# Substitutions in a nanobody against a Bradyrhizobium immunity protein

The target, the self-protective colicin-like immunity protein of Bradyrhizobium: MNSLHTWLSQQHHGLHTFREFQQRLHDACKDEPDQQGLCRLLNAVVDNYVDTFDEEPLPVAVADHAYQRLLDLVADIDFDASAEQRLATINRVAASDLLH

The starting binder, a nanobody (VHH): EVQLLESGGGLVQPGGSLRLSCAASGFTISDFLMSWVRQAPGKGPEWVSGIFPGSGTTYYADSVKGRFTISRDNSKNTLYLQMNSLRAEDTAVYYCARLGSGLSGSRGNYRGQGTLVTVSS

In silico complex, binder last:
Amino acid sequence: MNSLHTWLSQQHHGLHTFREFQQRLHDACKDEPDQQGLCRLLNAVVDNYVDTFDEEPLPVAVADHAYQRLLDLVADIDFDASAEQRLATINRVAASDLLH
Amino acid sequence: EVQLLESGGGLVQPGGSLRLSCAASGFTISDFLMSWVRQAPGKGPEWVSGIFPGSGTTYYADSVKGRFTISRDNSKNTLYLQMNSLRAEDTAVYYCARLGSGLSGSRGNYRGQGTLVTVSS
Repeated sequence: MNSLHTWLSQQHHGLHTFREFQQRLHDACKDEPDQQGLCRLLNAVVDNYVDTFDEEPLPVAVADHAYQRLLDLVADIDFDASAEQRLATINRVAASDLLH
Repeated sequence: EVQLLESGGGLVQPGGSLRLSCAASGFTISDFLMSWVRQAPGKGPEWVSGIFPGSGTTYYADSVKGRFTISRDNSKNTLYLQMNSLRAEDTAVYYCARLGSGLSGSRGNYRGQGTLVTVSS
């Protein structure tokens, strides 16, 4: 997760970055059997945002906001956290909306 | 049930002003990214302005900056667009939109039936 956060922190805020994030998230999670729920939920949050603006104009202010929200979500993910902390993270991601 | 009802459109001369309203029901407008979208005849939709949940940070398309002001009145659950210095190119149907990309009942883009603004001498 740290390398994914570092990569994301260096990207432009366009929709392509979010699509590439989904691929990199898949790669980061494929050997993590205990993290599959979190990985699928985070991918679904990003996927819904991408679908909202697919083939639509994307205002710069919206892109900047969604990018910062995603960066903050990823920064708080710790695969080595306690089960209690991981459950709290799953619920926080499940309640997230990158436009919120 | 989510409902958005736009009003305030009409015929106005160039340089004039109009105030659009969007009455929302079935949700709290301060919890969502609320936007105005317009569609001119023969053109695709254009995001005109938006107001973010929580902070209330606003954005505007370059074509309307300095002339249009988005606002909301949370006590009336109503979104507004104040349009000043109107031009012929502002002629369009204006839609109020609620945007959401969450995983629960917040997902989906909703818009009303629109209100027509015609700017003509």

The target site combines helical residues, including Asn48, Asp51, Ala61, Val62 and His65, with loop residues such as Pro59, Asp97, Leu99 and His100. The binder's CDR2 loop covers the stretch from Pro59 to His65, CDR1 meets Leu99 and His100, and CDR3 reaches Asn48, Asp51 and Asp97. Numbering runs sequentially along each chain and follows no antibody scheme.

All structures and outcomes here are computed predictions, unverified by experiment. Each variant is compared with the parent sequence, the best design so far, and is carried forward only if it improves on it.

## Phe52 to Asn

Changing Phe52 to Asn in CDR2 is predicted to weaken binding greatly. In the parent, the phenyl ring rests against target Val62 and His65, whereas the variant cannot be placed reliably on the target. A small polar amide is probably a poor cover for this patch.

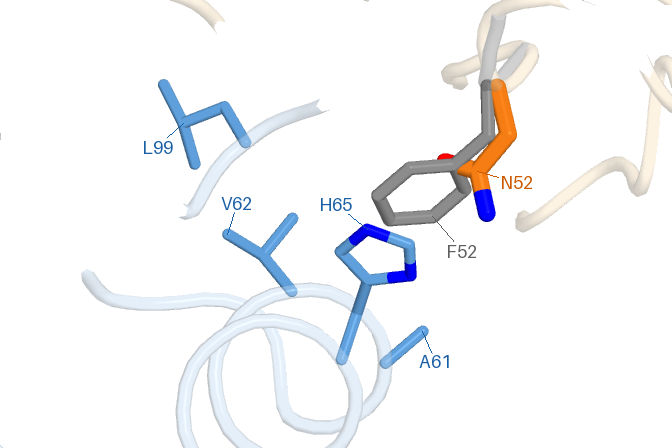
Phe52 (gray) to Asn (orange), overlaid on the parent pose, with target Ala61, Val62, His65 and Leu99 in blue. Here and below, any dashes link polar atoms that lie close in one sampled model; a bond that most other predictions lack is treated as absent in the text.

## Phe52 to Glu and Arg107 to Met

Together, Phe52 to Glu and Arg107 to Met are predicted to be strongly deleterious, and no dependable complex emerges. Glutamate brings charge to the ring's site, while methionine cannot reproduce the CDR3 arginine's salt bridge to target Asp51 or its hydrogen bond to Asn48. Either change could be responsible.

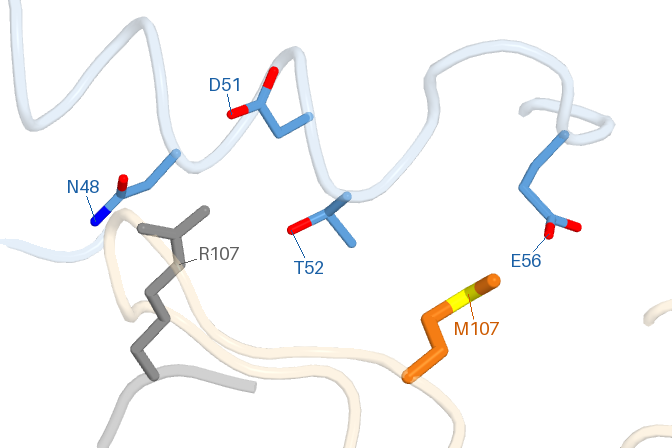
Arg107 to Met on the parent pose, near target Asn48 and Asp51.

## Leu33 to Phe and Pro53 to Glu

A large loss of binding is predicted for Leu33 to Phe with Pro53 to Glu. In the parent, Leu33 of CDR1 lies against target Leu99, and Pro53 of CDR2 against target His100. The variant's placement is uncertain. Added bulk or the loss of proline's rigidity might disturb the fit.

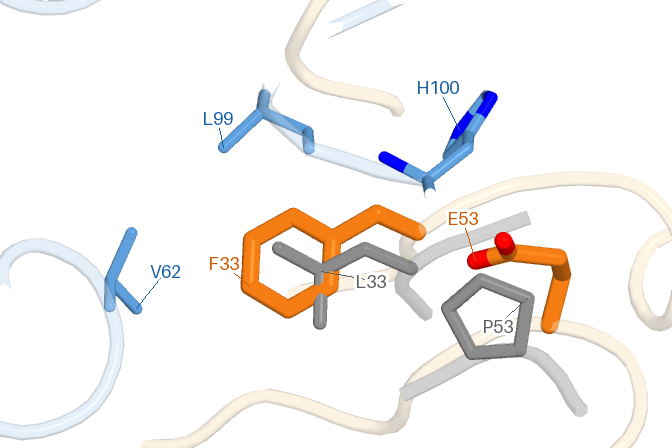
Leu33 to Phe and Pro53 to Glu, with target Val62, Leu99 and His100.

## Gly100 to His

Gly100 to His in CDR3 is predicted to be neutral, so glycine stays. Both residues only graze target Thr52, Asp97 and Leu99. The imidazole apparently finds room without gaining a useful partner.

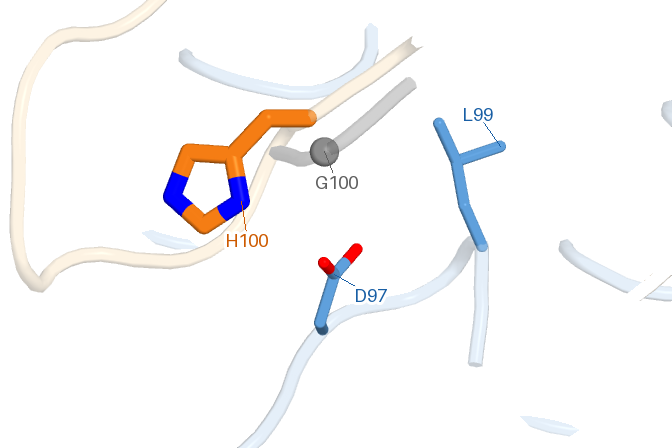
Gly100 to His beside target Asp97 and Leu99.

## Phe52 to Asp and Ser101 to Thr

Combining Phe52 to Asp with Ser101 to Thr is predicted to weaken binding sharply, leaving no trustworthy pose. Ser101 in CDR3 of the parent hydrogen-bonds to target Asn48 and Asp97, and threonine keeps its hydroxyl. Placing a carboxylate by target Val62 is the more drastic change, although this pair cannot separate the two effects.

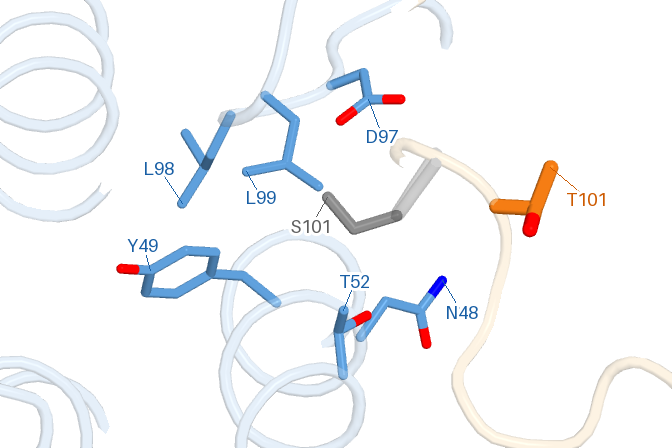
Ser101 to Thr on the parent pose, among target Asn48, Tyr49, Asp97 and Leu99.

## Ser101 to Tyr

Little change in binding is predicted for Ser101 to Tyr, which is not retained. Tyrosine leans on target Asn48 and Asp97 without serine's hydrogen bonds. Binder Gly102 also loses its backbone bond to Asn48, and binder Leu103 leaves target Ala44 and Val45. The ring's packing may offset these losses.

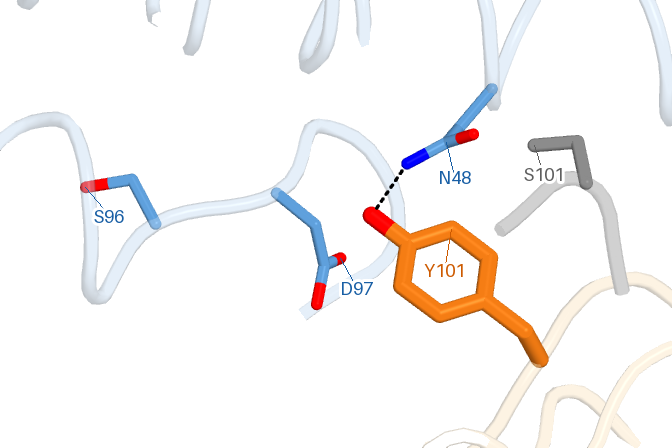
Ser101 to Tyr near target Asn48 and Asp97, with the parent overlaid on the variant pose.

## Phe52 to His

Phe52 to His is predicted to be strongly deleterious. The parent's contact with target Val62 and His65 gives way to an unresolved binding mode. Aromaticity alone seems insufficient, perhaps because imidazole is smaller and more polar than phenyl.

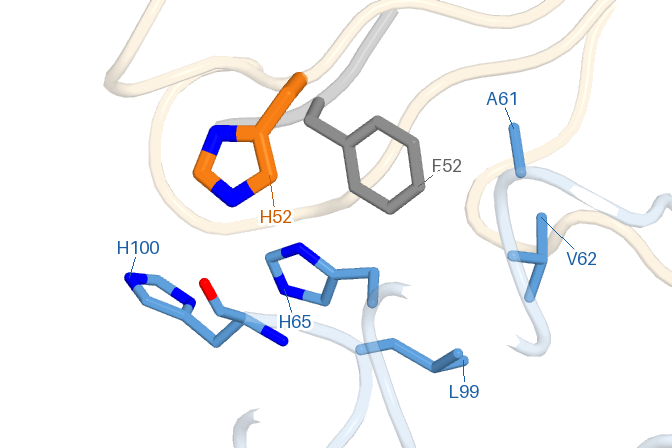
Phe52 to His on the parent pose, by target Val62 and His65.

## Ser101 to Arg

Ser101 to Arg is predicted to strengthen binding, and this variant becomes the parent sequence. Arginine lies against target Asn48, giving up serine's hydrogen bonds and the same neighbouring contacts lost with tyrosine. The contacts do not explain the gain, though attraction to nearby acidic target residues is possible.

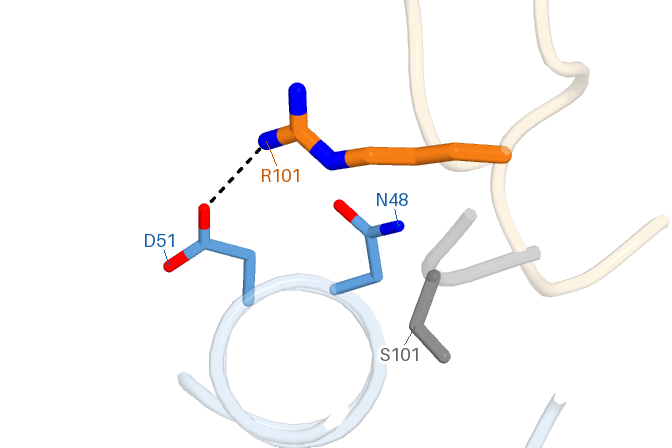
Ser101 to Arg near target Asn48 and Asp51, with the previous parent overlaid on the variant pose.

## Gly54 to Ile and Arg101 to Ser

Gly54 to Ile with Arg101 to Ser is predicted to be beneficial, and both are carried forward. In CDR2, Gly54 has no persistent partner, while isoleucine brushes target His100. The restored serine only skims target Asn48 and does not recover its hydrogen bonds.

This variant differs from the starting binder only by Ile54, which therefore accounts for its advantage over that sequence. So light a contact explains little, but the branched side chain may restrict the loop's motion.

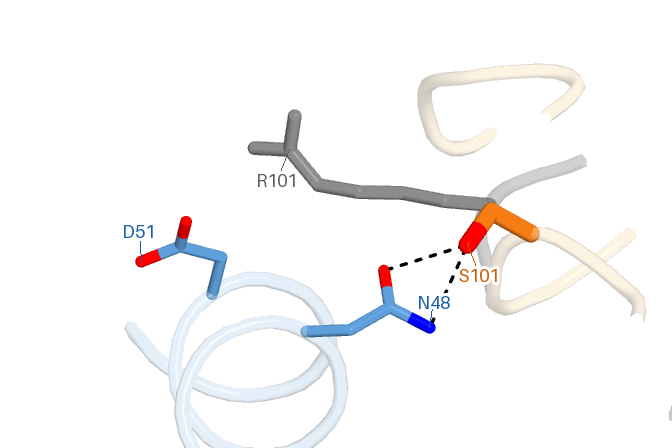
Arg101 to Ser beside target Asn48 and Asp51.

## Phe52 to Met

Binding is predicted to weaken markedly with Phe52 to Met. Methionine keeps target His65 but exchanges Val62 for Leu99. Binder Tyr59 loses target Pro59 and Val62, although the binder's own Leu99 gains target Glu56. A flexible nonpolar chain seems unable to support the surrounding packing as the ring does.

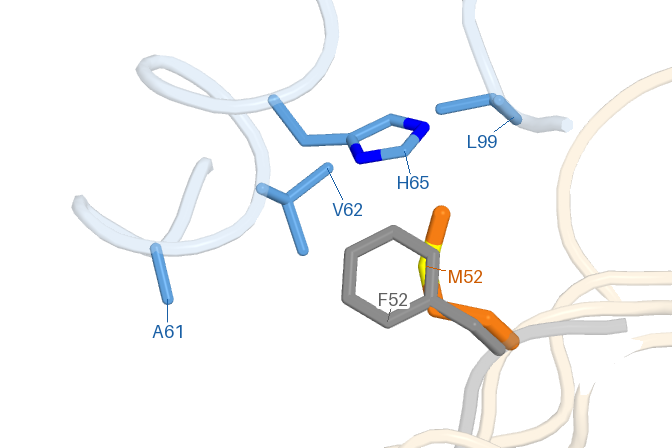
Phe52 to Met with target Val62, His65 and Leu99.

## Tyr59 to Asp and Gly102 to Tyr

The pairing of Tyr59 to Asp and Gly102 to Tyr is predicted to be highly deleterious and yields no reliable complex. In the parent, Tyr59 of CDR2 covers target Pro59, Ala61 and Val62, a nonpolar surface ill suited to aspartate. Gly102 of CDR3 just reaches target Asp97, and a bulky replacement could distort the loop. Neither effect is isolated.

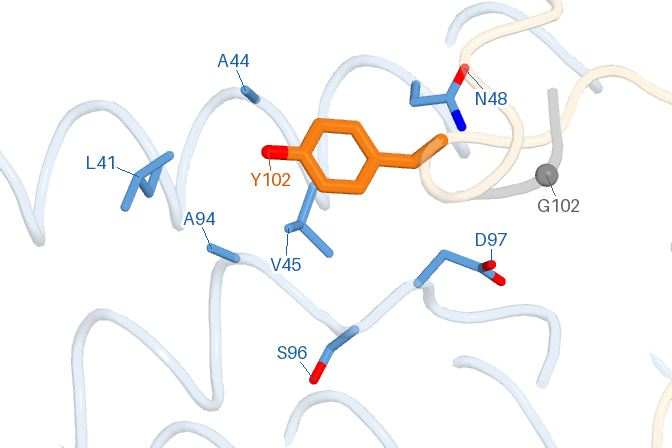
Gly102 to Tyr on the parent pose, near target Ala44, Val45, Asn48 and Asp97.

## Phe52 to Pro and Leu103 to Thr

Phe52 to Pro with Leu103 to Thr is predicted to weaken binding severely, and the variant has no settled orientation. Proline removes the phenyl ring from target Val62 and His65 and constrains the backbone. Threonine shortens the CDR3 side chain that meets target Ala95 in this parent. Both may contribute.

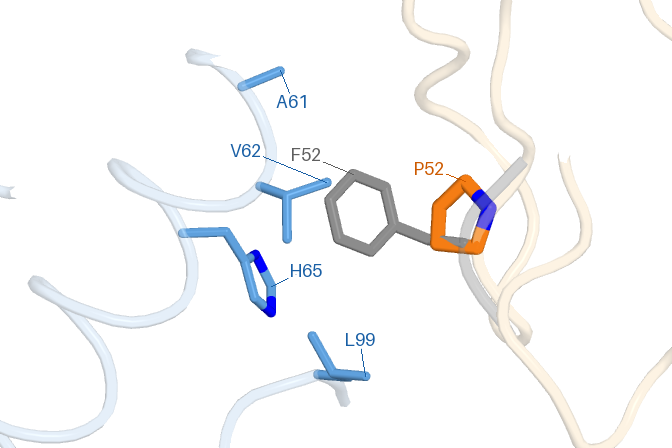
Phe52 to Pro on the parent pose, facing target Val62 and His65.

## Gly100 to Glu

A strongly deleterious effect is predicted for Gly100 to Glu. Glycine grazes target Thr52, and glutamate adds only marginal contact with Asp97 and Leu99. Binder Asn109 loses its hydrogen bond to the Thr52 backbone, while binder Trp47 gains one to the target Pro57 backbone and Ser101 meets target Tyr49. Since histidine is tolerated in the starting binder, repulsion from Asp97 is a likelier cause than size.

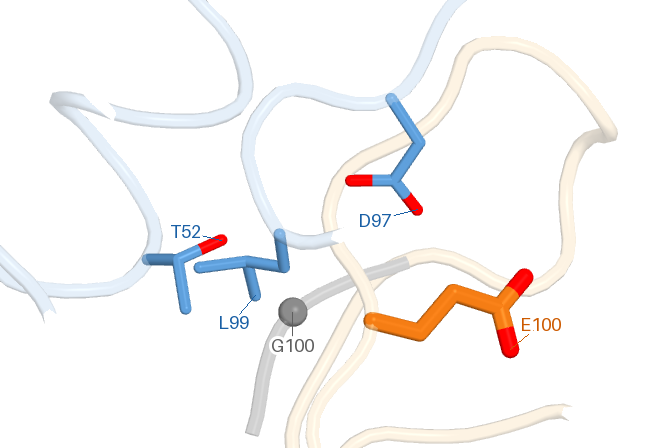
Gly100 to Glu among target Thr52, Asp97 and Leu99.

## Ser101 to Arg and Gly102 to Pro

Ser101 to Arg with Gly102 to Pro is predicted to weaken binding greatly. The parent residues lightly touch target Asn48 and Asp97, respectively, and the variant cannot be positioned with confidence. Arginine's earlier benefit casts suspicion on proline's rigid backbone, although arginine has not been tested alone alongside Ile54.

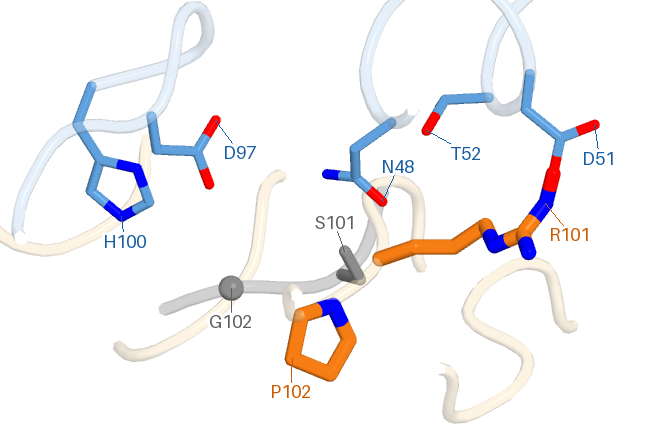
Ser101 to Arg and Gly102 to Pro, with target Asn48, Asp51 and Asp97.

## Ser101 to Thr

On its own, Ser101 to Thr is predicted to be beneficial, and it enters the parent sequence. A glancing contact with target Asn48 is replaced by a backbone hydrogen bond to target His100. Binder Leu103 also settles against His100, and binder Leu99 against target Glu56. Threonine's branching may favor a CDR3 shape that permits these contacts.

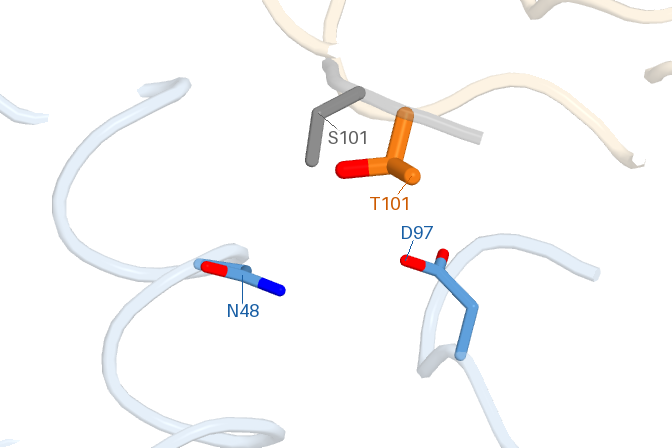
Ser101 to Thr with target Asn48 and Asp97.

## Phe52 to Leu

Phe52 to Leu is predicted to be strongly deleterious. Leucine retains target His65 but loses Val62. Binder Leu33, Pro45 and Tyr59 also lose target Val62, Pro57 and Pro59, respectively, while binder Pro53 gains target Leu99. The smaller side chain appears to change how the whole nanobody sits.

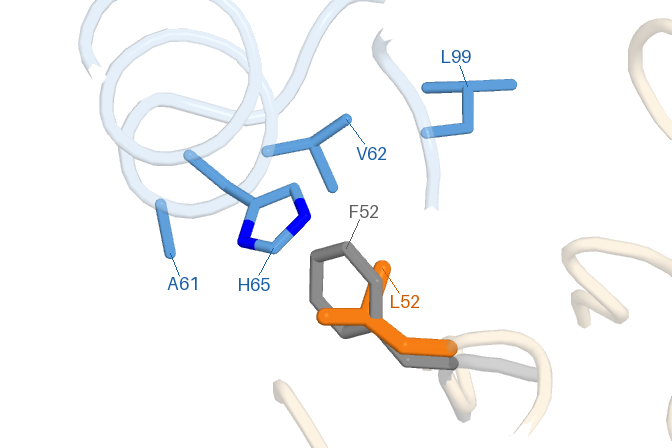
Phe52 to Leu beside target Val62, His65 and Leu99.

## Tyr59 to Gln

Much weaker binding is predicted for Tyr59 to Gln. Glutamine keeps target Ala61 but loses Pro59 and Val62, and binder framework residue Trp47 parts from target Pro57. A narrow polar chain probably cannot replace the ring's broad face.

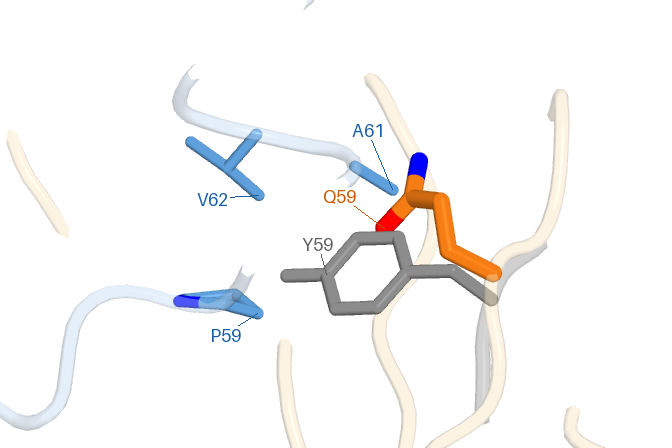
Tyr59 to Gln with target Pro59, Ala61 and Val62.

## The resulting design and the target's preferences

The best design carries Gly54 to Ile and Ser101 to Thr, and is predicted to bind far better than the starting nanobody.

Its sequence: EVQLLESGGGLVQPGGSLRLSCAASGFTISDFLMSWVRQAPGKGPEWVSGIFPISGTTYYADSVKGRFTISRDNSKNTLYLQMNSLRAEDTAVYYCARLGTGLSGSRGNYRGQGTLVTVSS

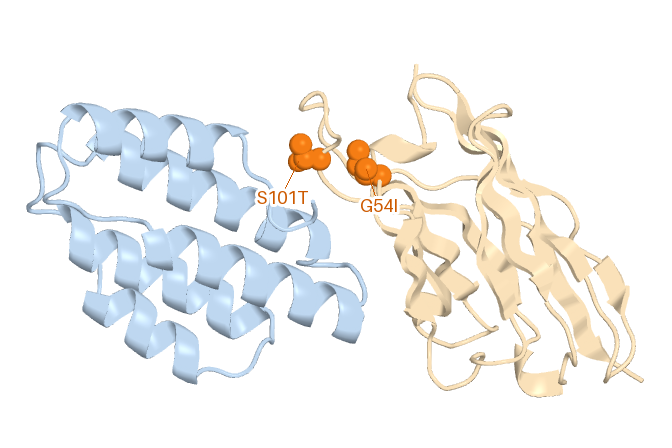
The final complex, with the target pale blue, the binder pale orange and the substituted side chains as orange spheres.

The predictions favor broad aromatic rings over the target's Pro59 to His65 surface: binder Phe52 against Val62 and His65, and binder Tyr59 against Pro59, Ala61 and Val62. Binder Leu33, Pro45, Trp47 and Leu99 extend this packing. On the polar side, binder Arg107 pairs with target Asp51 and Asn48, and Asn109 bonds to the target Thr52 backbone, though neither is varied alone.

Isoleucine is favored over glycine at binder position 54. Position 101 accepts varied side chains, with threonine preferred to serine alongside Ile54. The predictions argue against replacing Phe52, even with leucine or methionine, and against glutamine at binder position 59 or glutamate at 100. Replacing Gly102 also looks risky, though that evidence comes only from paired substitutions.